The target is a conjugal transfer protein from Gammaproteobacteria, or possibly one domain of it. Its binding site is a largely helical surface bordered by loops.

Target sequence: MNDIDFTLCSVPMLYSRNKSKEYQERIIKKLTVLLAFMKTNDLLKANPFNSDGSLNKEFIIKKSDATADGVEMFKKVIPGWFSYLDKGGNIDNITRLEKGLEKIRKPA

The binder is a nanobody with three binding loops, CDR1 to CDR3.

Starting sequence: EVQLLESGGGEVQPGGSLRLSCAASGFTYSDLIMSWYRQAPGKQREWVSTIFGNGGTDYAESVKGRFTISRDNAKNTLYLQMSSLRAEDTAVYYCAKRGYSISGGRVKFYRYWGQGTLVTVKP

In silico complex, binder last:
């Protein structure tokens, strides 16, 4: 378990879970917002975006693709943001991600 | 829209100290990583220091032990405390902040720069 490079997030699995255009568009938007935030804040070691700025739909985030802070985001913050969205939250409101990252990155 | 405004530059004697400030505003999405760069006359812009969201810091070898980067998140202001200043520290100092935007399902990444503040260490 401790040395396993497990999957933190799989775009193709989430994208393919439902054939509805509406569902797939929401998944792409949700992941685009999340992963842009993570890339900009040096939470990922790999780049999930194609050169034209679109999300790479085959991207799989392994533990090794995230920094230590990135792994902590997936553990402590991202599930809450997903829950906020599931309850009708605004995908463009990343306040939970921002405040969660600040908490992870403040030593005292 | 996005603004970075440096201040605190000036003339100082060798061995002296200055504190630079950079006020940041106008972001739609937050980027918690901020940096200082400097450009001496006739030279390329060089990296000086970075502060990360967790409060971690990193410094160029030439300034380690003399410069301290810090940030006040409540004021959205970046600082560079410079001490034991030397003639080779003379430069225009720039703050930088990363950002991004999403339009039509596509991400565009930005790096924003301030206008710079001049630090002159007299010979």
């Amino acid at each position: 378990m401790n040395d396993i490079d497990f999957t933190l997030c799989s775009v193709p699995m989430l994208y393919s879970r439902n054939k509805s255009k509406e569902y797939q568009e929401r998944i792409i938007k949700k992941l685009t917002v999340l992963l842009a935030f993570m890339k900009t804040n040096d939470l990922l070691k790999a780049n999930p975006f194609n050169s034209d700025g679109s999300l790479n739909k085959e991207f799989i985030i392994k533990k090794s693709d995230a920094t230590a802070d990135g792994v902590e985001m997936f553990k402590k913050v991202i599930p809450g943001w997903f829950s906020y969205l599931d309850k009708g939250g605004n995908i463009d409101n990343i306040t939970r991600l921002e405040k969660g990252l600040e908490k992870i990155r403040k030593p005292a | 829209e996005v603004q970075l405004l440096e201040s605190g530059g000036g003339e100082v004697q060798p061995g002296g100290s200055l504190r630079l400030s950079c006020a940041a505003s106008g972001f739609t999405y937050s980027d918690l990583i901020m940096s200082w760069y400097r450009q001496a006359p006739g030279k390329q812009r060089e990296w000086v220091s970075t502060i990360f969201g967790n409060g971690g810091t990193d410094y160029a070898e030439s300034v380690k032990g003399r410069f301290t980067i810090s940030r006040d998140n409540a004021k959205n202001t970046l600082y560079l405390q410079m001490s034991s200043l030397r003639a080779e520290d003379t430069a225009v100092y720039y703050c930088a902040k990363r950002g991004y935007s999403i339009s039509g399902g596509r991400v565009k990444f930005y790096r924003y720069w301030g206008q710079g503040t001049l630090v002159t260490v007299k010979p």

Numbering is sequential along each chain and follows no antibody scheme. All structures and binding outcomes here are computed predictions, not measurements.

Initially, the binder's CDR3 lies across target residues including Val33, Ala36, Phe37 and Phe49. CDR1 meets the target around Asn41, Asp92 and Glu98, while CDR2 touches target Arg105. Each candidate is compared with the parent sequence, meaning the best design so far, and only an improvement is carried forward.

## Candidate 1: S30W and G53D

With S30W and G53D, the binder is expected to bind less tightly. In the parent, CDR1 Ser30 rests against target Glu98 and forms a backbone hydrogen bond with it, while CDR2 Gly53 only grazes target Glu102 and Arg105. The candidate cannot be placed reliably. Tryptophan's bulk or aspartate's charge may sit poorly beside these glutamates.

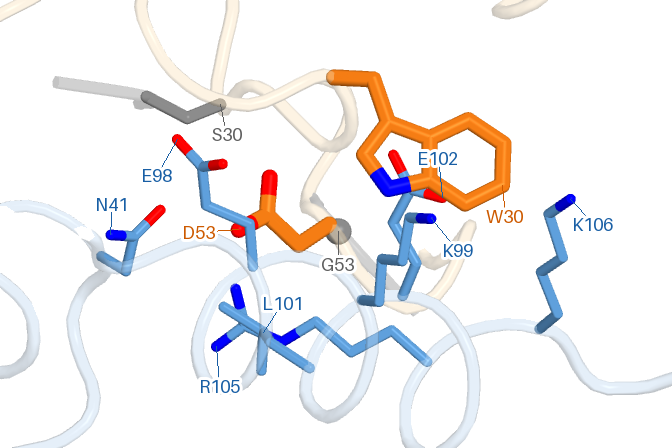
S30W and G53D laid onto the parent's pose near target Glu98, Glu102 and Arg105, with old side chains gray, new ones orange and target residues blue. In every panel, a dashed line is a polar contact in that particular model; the description keeps to bonds found in a majority of the models.

## Candidate 2: I102Y and V107L

I102Y with V107L yields a binder predicted to grip the target less firmly than the parent sequence. In CDR3, Ile102 lies against target Thr32 and Val33, and Val107 against target Ala36 and Phe49. No dependable pose emerges for the candidate, perhaps because these closely fitted positions lack room for larger side chains.

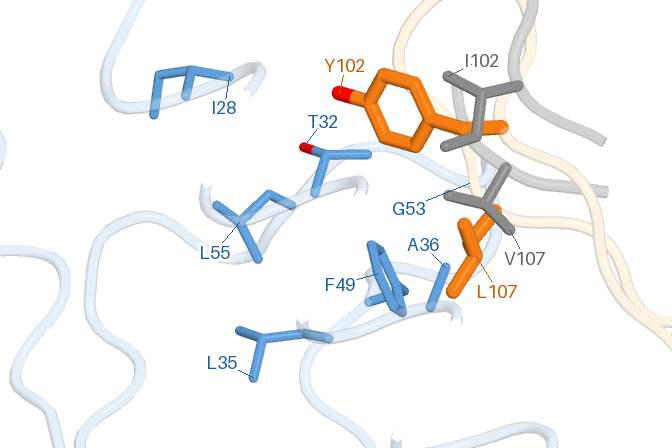
I102Y and V107L overlaid on the parent's pose, near target Thr32, Ala36 and Phe49.

## Candidate 3: D31T, G53D and V107N

D31T, G53D and V107N render the binder less potent in predicted binding, and its placement is uncertain. In the parent, CDR1 Asp31 touches target Thr40, and binder Val107 covers target Ala36 and Phe49. Polar asparagine plausibly suits that nonpolar patch poorly, although either other replacement could contribute.

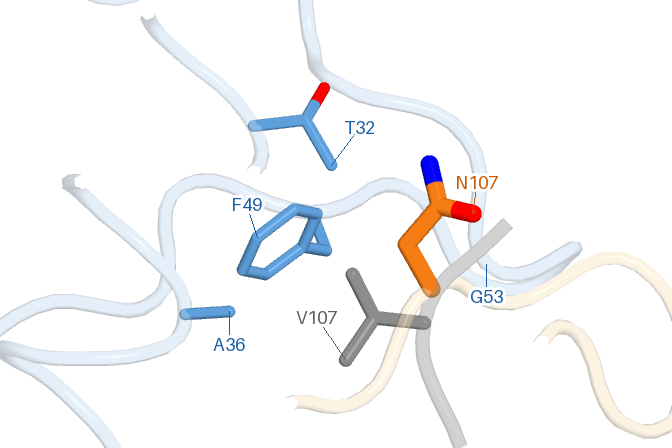
V107N beside target Thr32, Ala36, Phe49 and Gly53.

## Candidate 4: Y100G

For variant Y100G, predicted affinity decreases relative to the parent sequence. CDR3 Tyr100 lays its ring against target Ala36, Phe37 and Thr40. The candidate has no reliable pose, but glycine removes that whole side chain and may also loosen the loop.

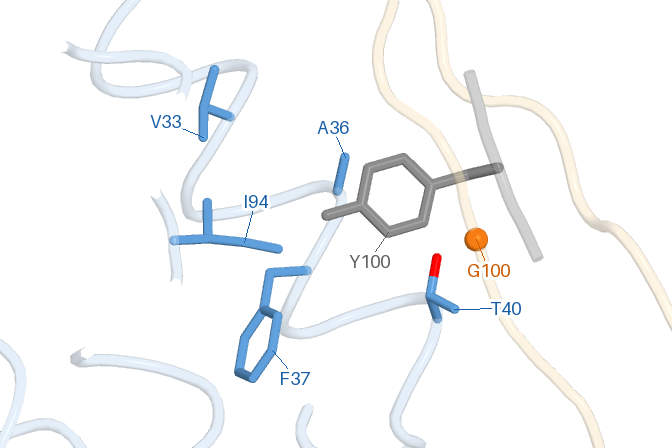
Y100G facing target Ala36, Phe37 and Thr40.

## Candidate 5: Y29F and R98K

With Y29F and R98K, the binder is expected to bind more tightly, and this becomes the parent sequence. In CDR1, Phe29 lacks the hydroxyl of Tyr29, and the hydrogen bond to target Asp92 disappears. Binder Asp31 also leaves target Thr40. In CDR3, Lys98 preserves arginine's salt bridge to target Asp42. These contacts do not explain the gain, and neither replacement can be credited alone.

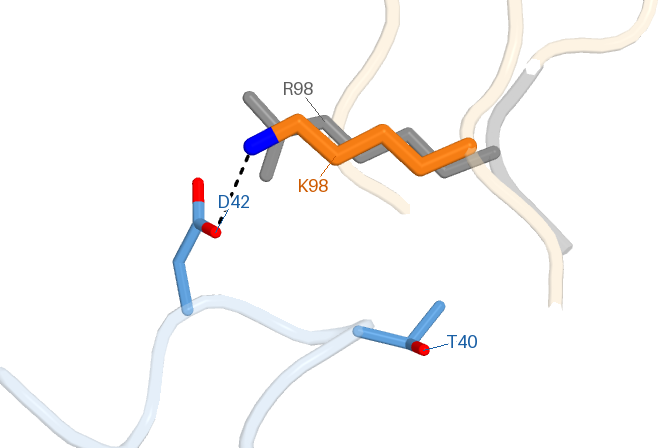
R98K near target Thr40 and Asp42.

## Candidate 6: S30L

S30L yields a binder predicted to grip the target about as firmly as the parent sequence, which is retained. Binder Ser30 no longer has a steady partner in this parent, whereas leucine reaches target Glu102. A nonpolar side chain leaning on a charged one apparently adds little.

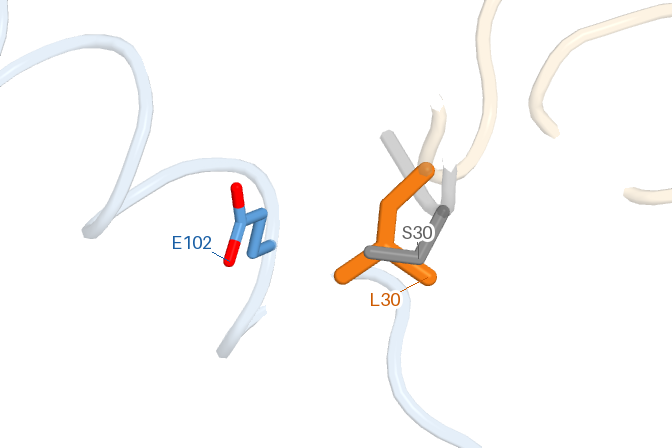
S30L next to target Glu102.

## Candidate 7: I33M, N54S and D58R

I33M, N54S and D58R render the binder far more potent in predicted binding, and all three enter the parent sequence. CDR1 Met33 keeps isoleucine's contacts with target Asn41 and Asp42. In CDR2, Asn54 only brushes target Asp69 and Arg105, but the smaller Ser54 nestles against target Glu102 and Lys106 and hydrogen-bonds to the backbone of target Arg105. Binder Arg58 just reaches target Asp69, offering an opposite charge where Asp58 has no steady contact.

Unchanged neighbors join in: binder Phe52 now rests on target Arg105, and binder Gly56 forms a backbone-to-backbone hydrogen bond with it. CDR2 seems to settle closer as a whole, though each replacement's share is unresolved here.

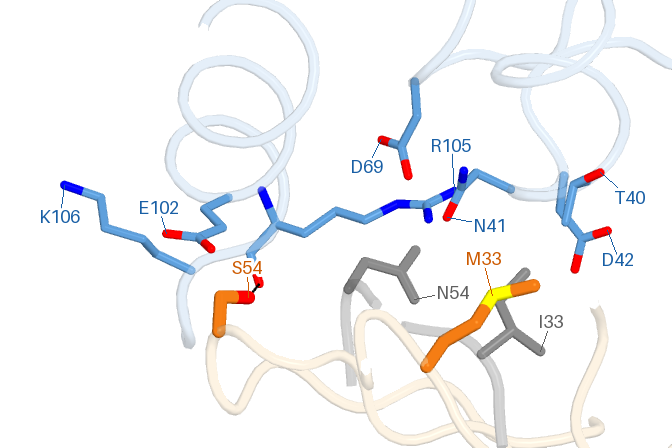
I33M and N54S among target Asn41, Asp42, Glu102, Arg105 and Lys106.

## Candidate 8: Y100F, S103T and G105L

For the variant carrying Y100F, S103T and G105L, predicted affinity falls far below the parent's. Within CDR3, Phe100 keeps tyrosine's packing partners, position 103 still has no steady contact, and Leu105 reaches target Lys29. However, binder Val107 trades packing on target Ala36 for target Gly53, and binder Gly56 loses its bond to target Arg105. The replacements may shift the binder enough to outweigh the added contacts.

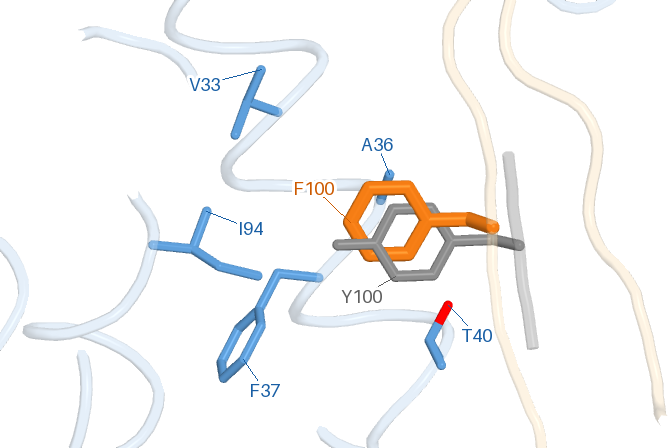
Y100F against target Ala36, Phe37 and Thr40.

## Candidate 9: S54Y, G55E and F109R

With S54Y, G55E and F109R, the binder is expected to bind much less tightly. In CDR2, tyrosine replaces the compact Ser54, and glutamate replaces a glycine skimming target Pro107. In CDR3, a charged arginine replaces the ring that covers target Ala36, Lys39 and Phe49. Without a trustworthy pose, crowding and lost nonpolar packing both remain possible causes.

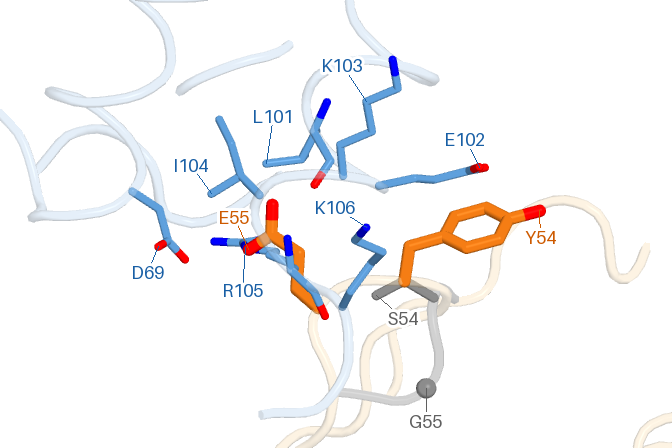
S54Y and G55E laid onto the parent's pose near target Glu102, Arg105 and Lys106.

## Candidate 10: V107L

V107L yields a binder predicted to grip the target far less firmly than the parent sequence. Binder Val107 fits against target Ala36 and Phe49 while its backbone hydrogen-bonds to that of target Gly53. Leucine is also nonpolar, yet the candidate finds no convincing pose. Valine's short, beta-branched shape, which asparagine also lacks, probably matters here.

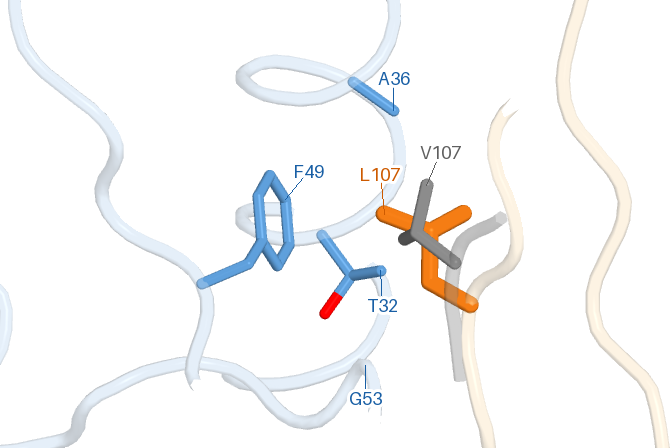
V107L beside target Ala36, Phe49 and Gly53.

## Candidate 11: L32Y

L32Y renders the binder more potent in predicted binding and joins the parent sequence. Neither the parent's Leu32 nor the new Tyr32 touches the target steadily, so contacts do not explain the improvement. An indirect effect on the shape of CDR1 is possible.

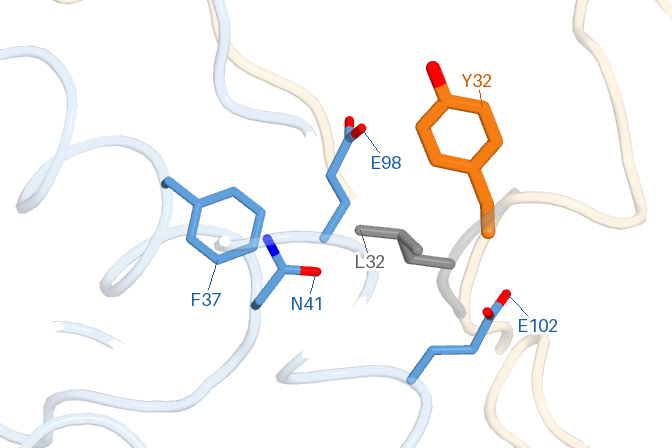
L32Y with target Phe37, Asn41, Glu98 and Glu102.

## Candidate 12: S54N and G56T

For the variant carrying S54N and G56T, computed affinity drops sharply relative to the parent sequence. Binder Asn54 merely grazes target Arg105, giving up serine's packing and hydrogen bond, and binder Thr56 loses glycine's backbone bond. The salt bridge that the parent now makes from Arg58 to target Asp69 also disappears. Larger residues in this turn may keep CDR2 from seating.

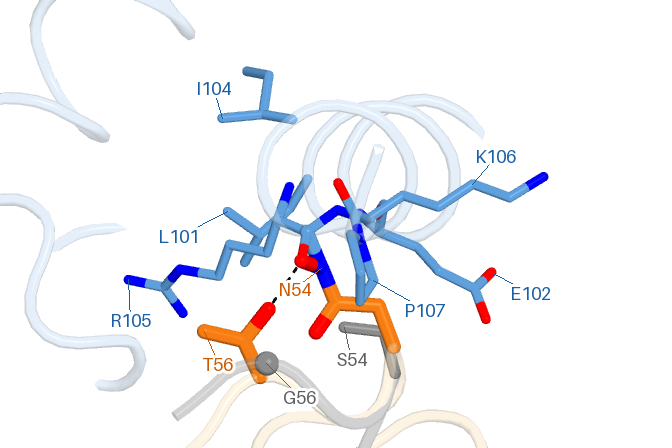
S54N and G56T near target Glu102, Arg105, Lys106 and Pro107.

## Candidate 13: Y100T

With Y100T, the binder is expected to bind less tightly. Threonine hydrogen-bonds to target Thr40, and binder Ser54 gains packing against target Arg105, but the ring's coverage of target Ala36, Phe37 and Thr40 is gone. Together with Y100G, this suggests that broad packing is worth more here than a new hydrogen bond.

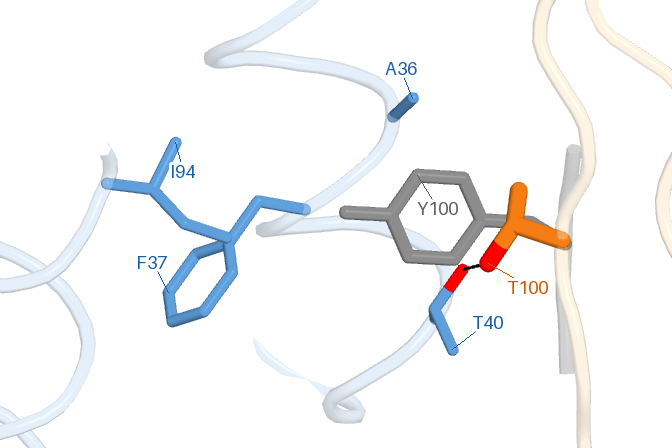
Y100T facing target Ala36, Phe37 and Thr40.

## Candidate 14: M33Y and G56M

M33Y with G56M yields a binder predicted to grip the target much less firmly than the parent sequence. Binder Tyr33 keeps contact with target Asp42 but not Asn41, and binder Met56 lacks the backbone bond to target Arg105. Elsewhere in CDR2, Ser54 leaves target Glu102 and Arg58 loses its salt bridge. The resemblance to candidate 12 points toward a need for glycine at 56, although neither candidate isolates it.

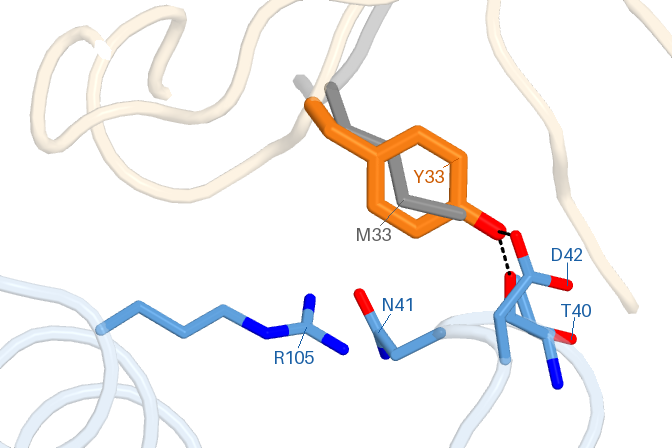
M33Y near target Thr40, Asn41 and Asp42.

## Candidate 15: G55D, I102T and G105A

G55D, I102T and G105A render the binder far less potent in predicted binding, with no well-defined pose. Binder Ile102 covers target Thr32, Val33 and Ala36, a patch that the smaller, polar threonine may fill poorly. Binder Gly55 and Gly105 touch the target only lightly, but replacing them could restrict how their loops bend.

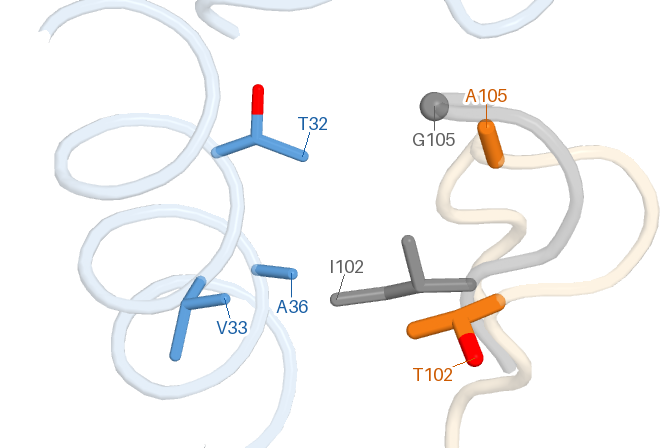
I102T and G105A overlaid on the parent's pose, with target Thr32, Val33 and Ala36.

## Candidate 16: Y100L, I102W and F109Q

For the variant carrying Y100L, I102W and F109Q, predicted affinity decreases greatly relative to the parent sequence. All three original CDR3 side chains converge on target Ala36. The replacements remove two aromatic rings and put a bulky one in isoleucine's place, which probably disrupts their joint fit, though the new contacts cannot be modelled with confidence.

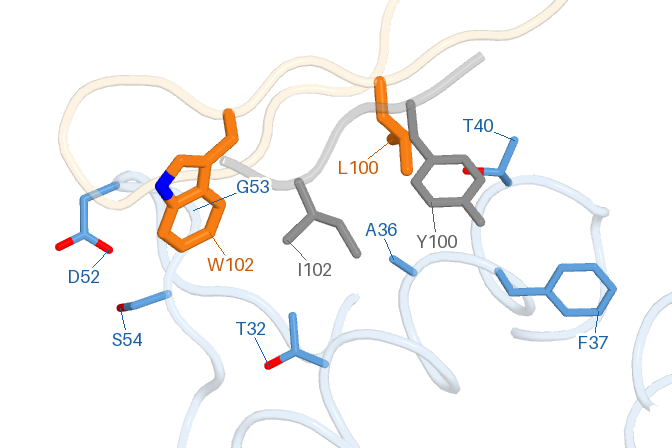
Y100L and I102W laid onto the parent's pose near target Thr32, Ala36, Phe37 and Thr40.

## Candidate 17: S54D

With S54D, the binder is expected to bind much less tightly. Binder Ser54 sits against target Glu102 and Lys106 and bonds to the backbone of target Arg105, whereas the candidate has no reliable placement. Aspartate may be repelled by the glutamate. Since candidates with neutral asparagine or tyrosine here also fare poorly, serine's small size is likely part of its advantage.

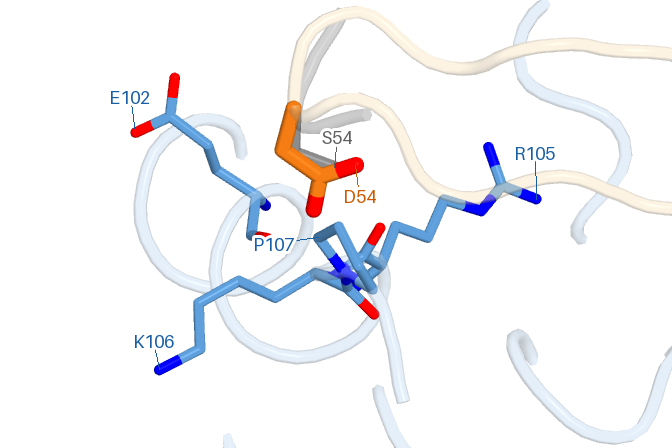
S54D overlaid on the parent's pose, beside target Glu102, Arg105 and Lys106.

## Candidate 18: R58K

R58K yields a binder predicted to grip the target far less firmly than the parent sequence. Binder Arg58 forms a salt bridge with target Asp69, while lysine makes no lasting contact. Both are positive, so arginine's longer reach and broad guanidinium group probably make the difference.

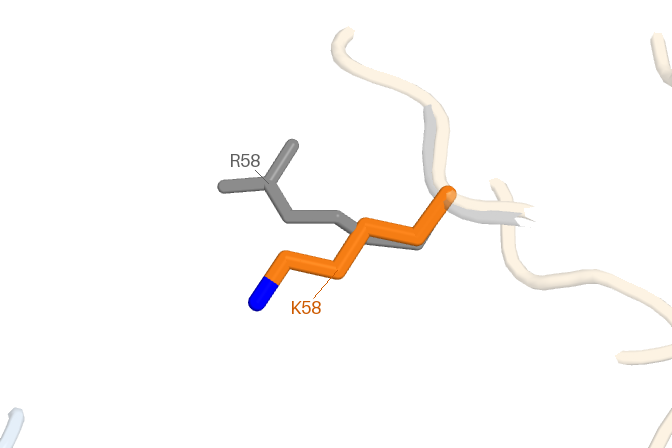
R58K with the parent laid onto the candidate's pose, where no target residue is close enough to be drawn.

## What the target wants from a binder

The best design is candidate 11, which carries Y29F, L32Y, I33M, N54S, D58R and R98K. It is predicted to bind far more tightly than the starting nanobody, and its interface is modelled with confidence.

Final sequence: EVQLLESGGGEVQPGGSLRLSCAASGFTFSDYMMSWYRQAPGKQREWVSTIFGSGGTRYAESVKGRFTISRDNAKNTLYLQMSSLRAEDTAVYYCAKKGYSISGGRVKFYRYWGQGTLVTVKP

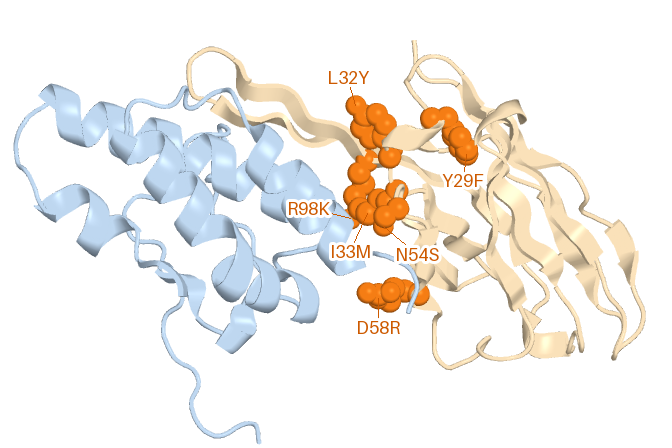
The whole final complex, with the target pale blue, the binder pale orange and side chains that differ from the start shown as orange spheres.

In CDR3, the predictions favor a closely fitted, largely nonpolar cluster around target Ala36. The binder supplies a broad ring at Tyr100 and a short branched side chain at Val107, along with Ile102 and Phe109, whose replacements appear only in combinations. Positive side chains flank the cluster, with binder Lys98 pairing with target Asp42 and binder Arg106 with target Asp52.

In CDR2, they favor a compact turn, with Ser54 and Gly56 bonding to the backbone of target Arg105 and Phe52 resting against that residue. Binder position 58 calls for arginine to reach target Asp69. In CDR1, Met33 covers target Asn41 and Asp42, while Tyr32 is favored without any steady contact.

The predictions argue against shrinking binder Tyr100, lengthening Val107, placing a larger or acidic residue at 54, or exchanging Arg58 for lysine. More tentatively, they discourage replacing the binder's loop glycines or making its CDR3 cluster polar. At this site, matching charge or hydrophobicity appears insufficient unless the side chain's shape also fits.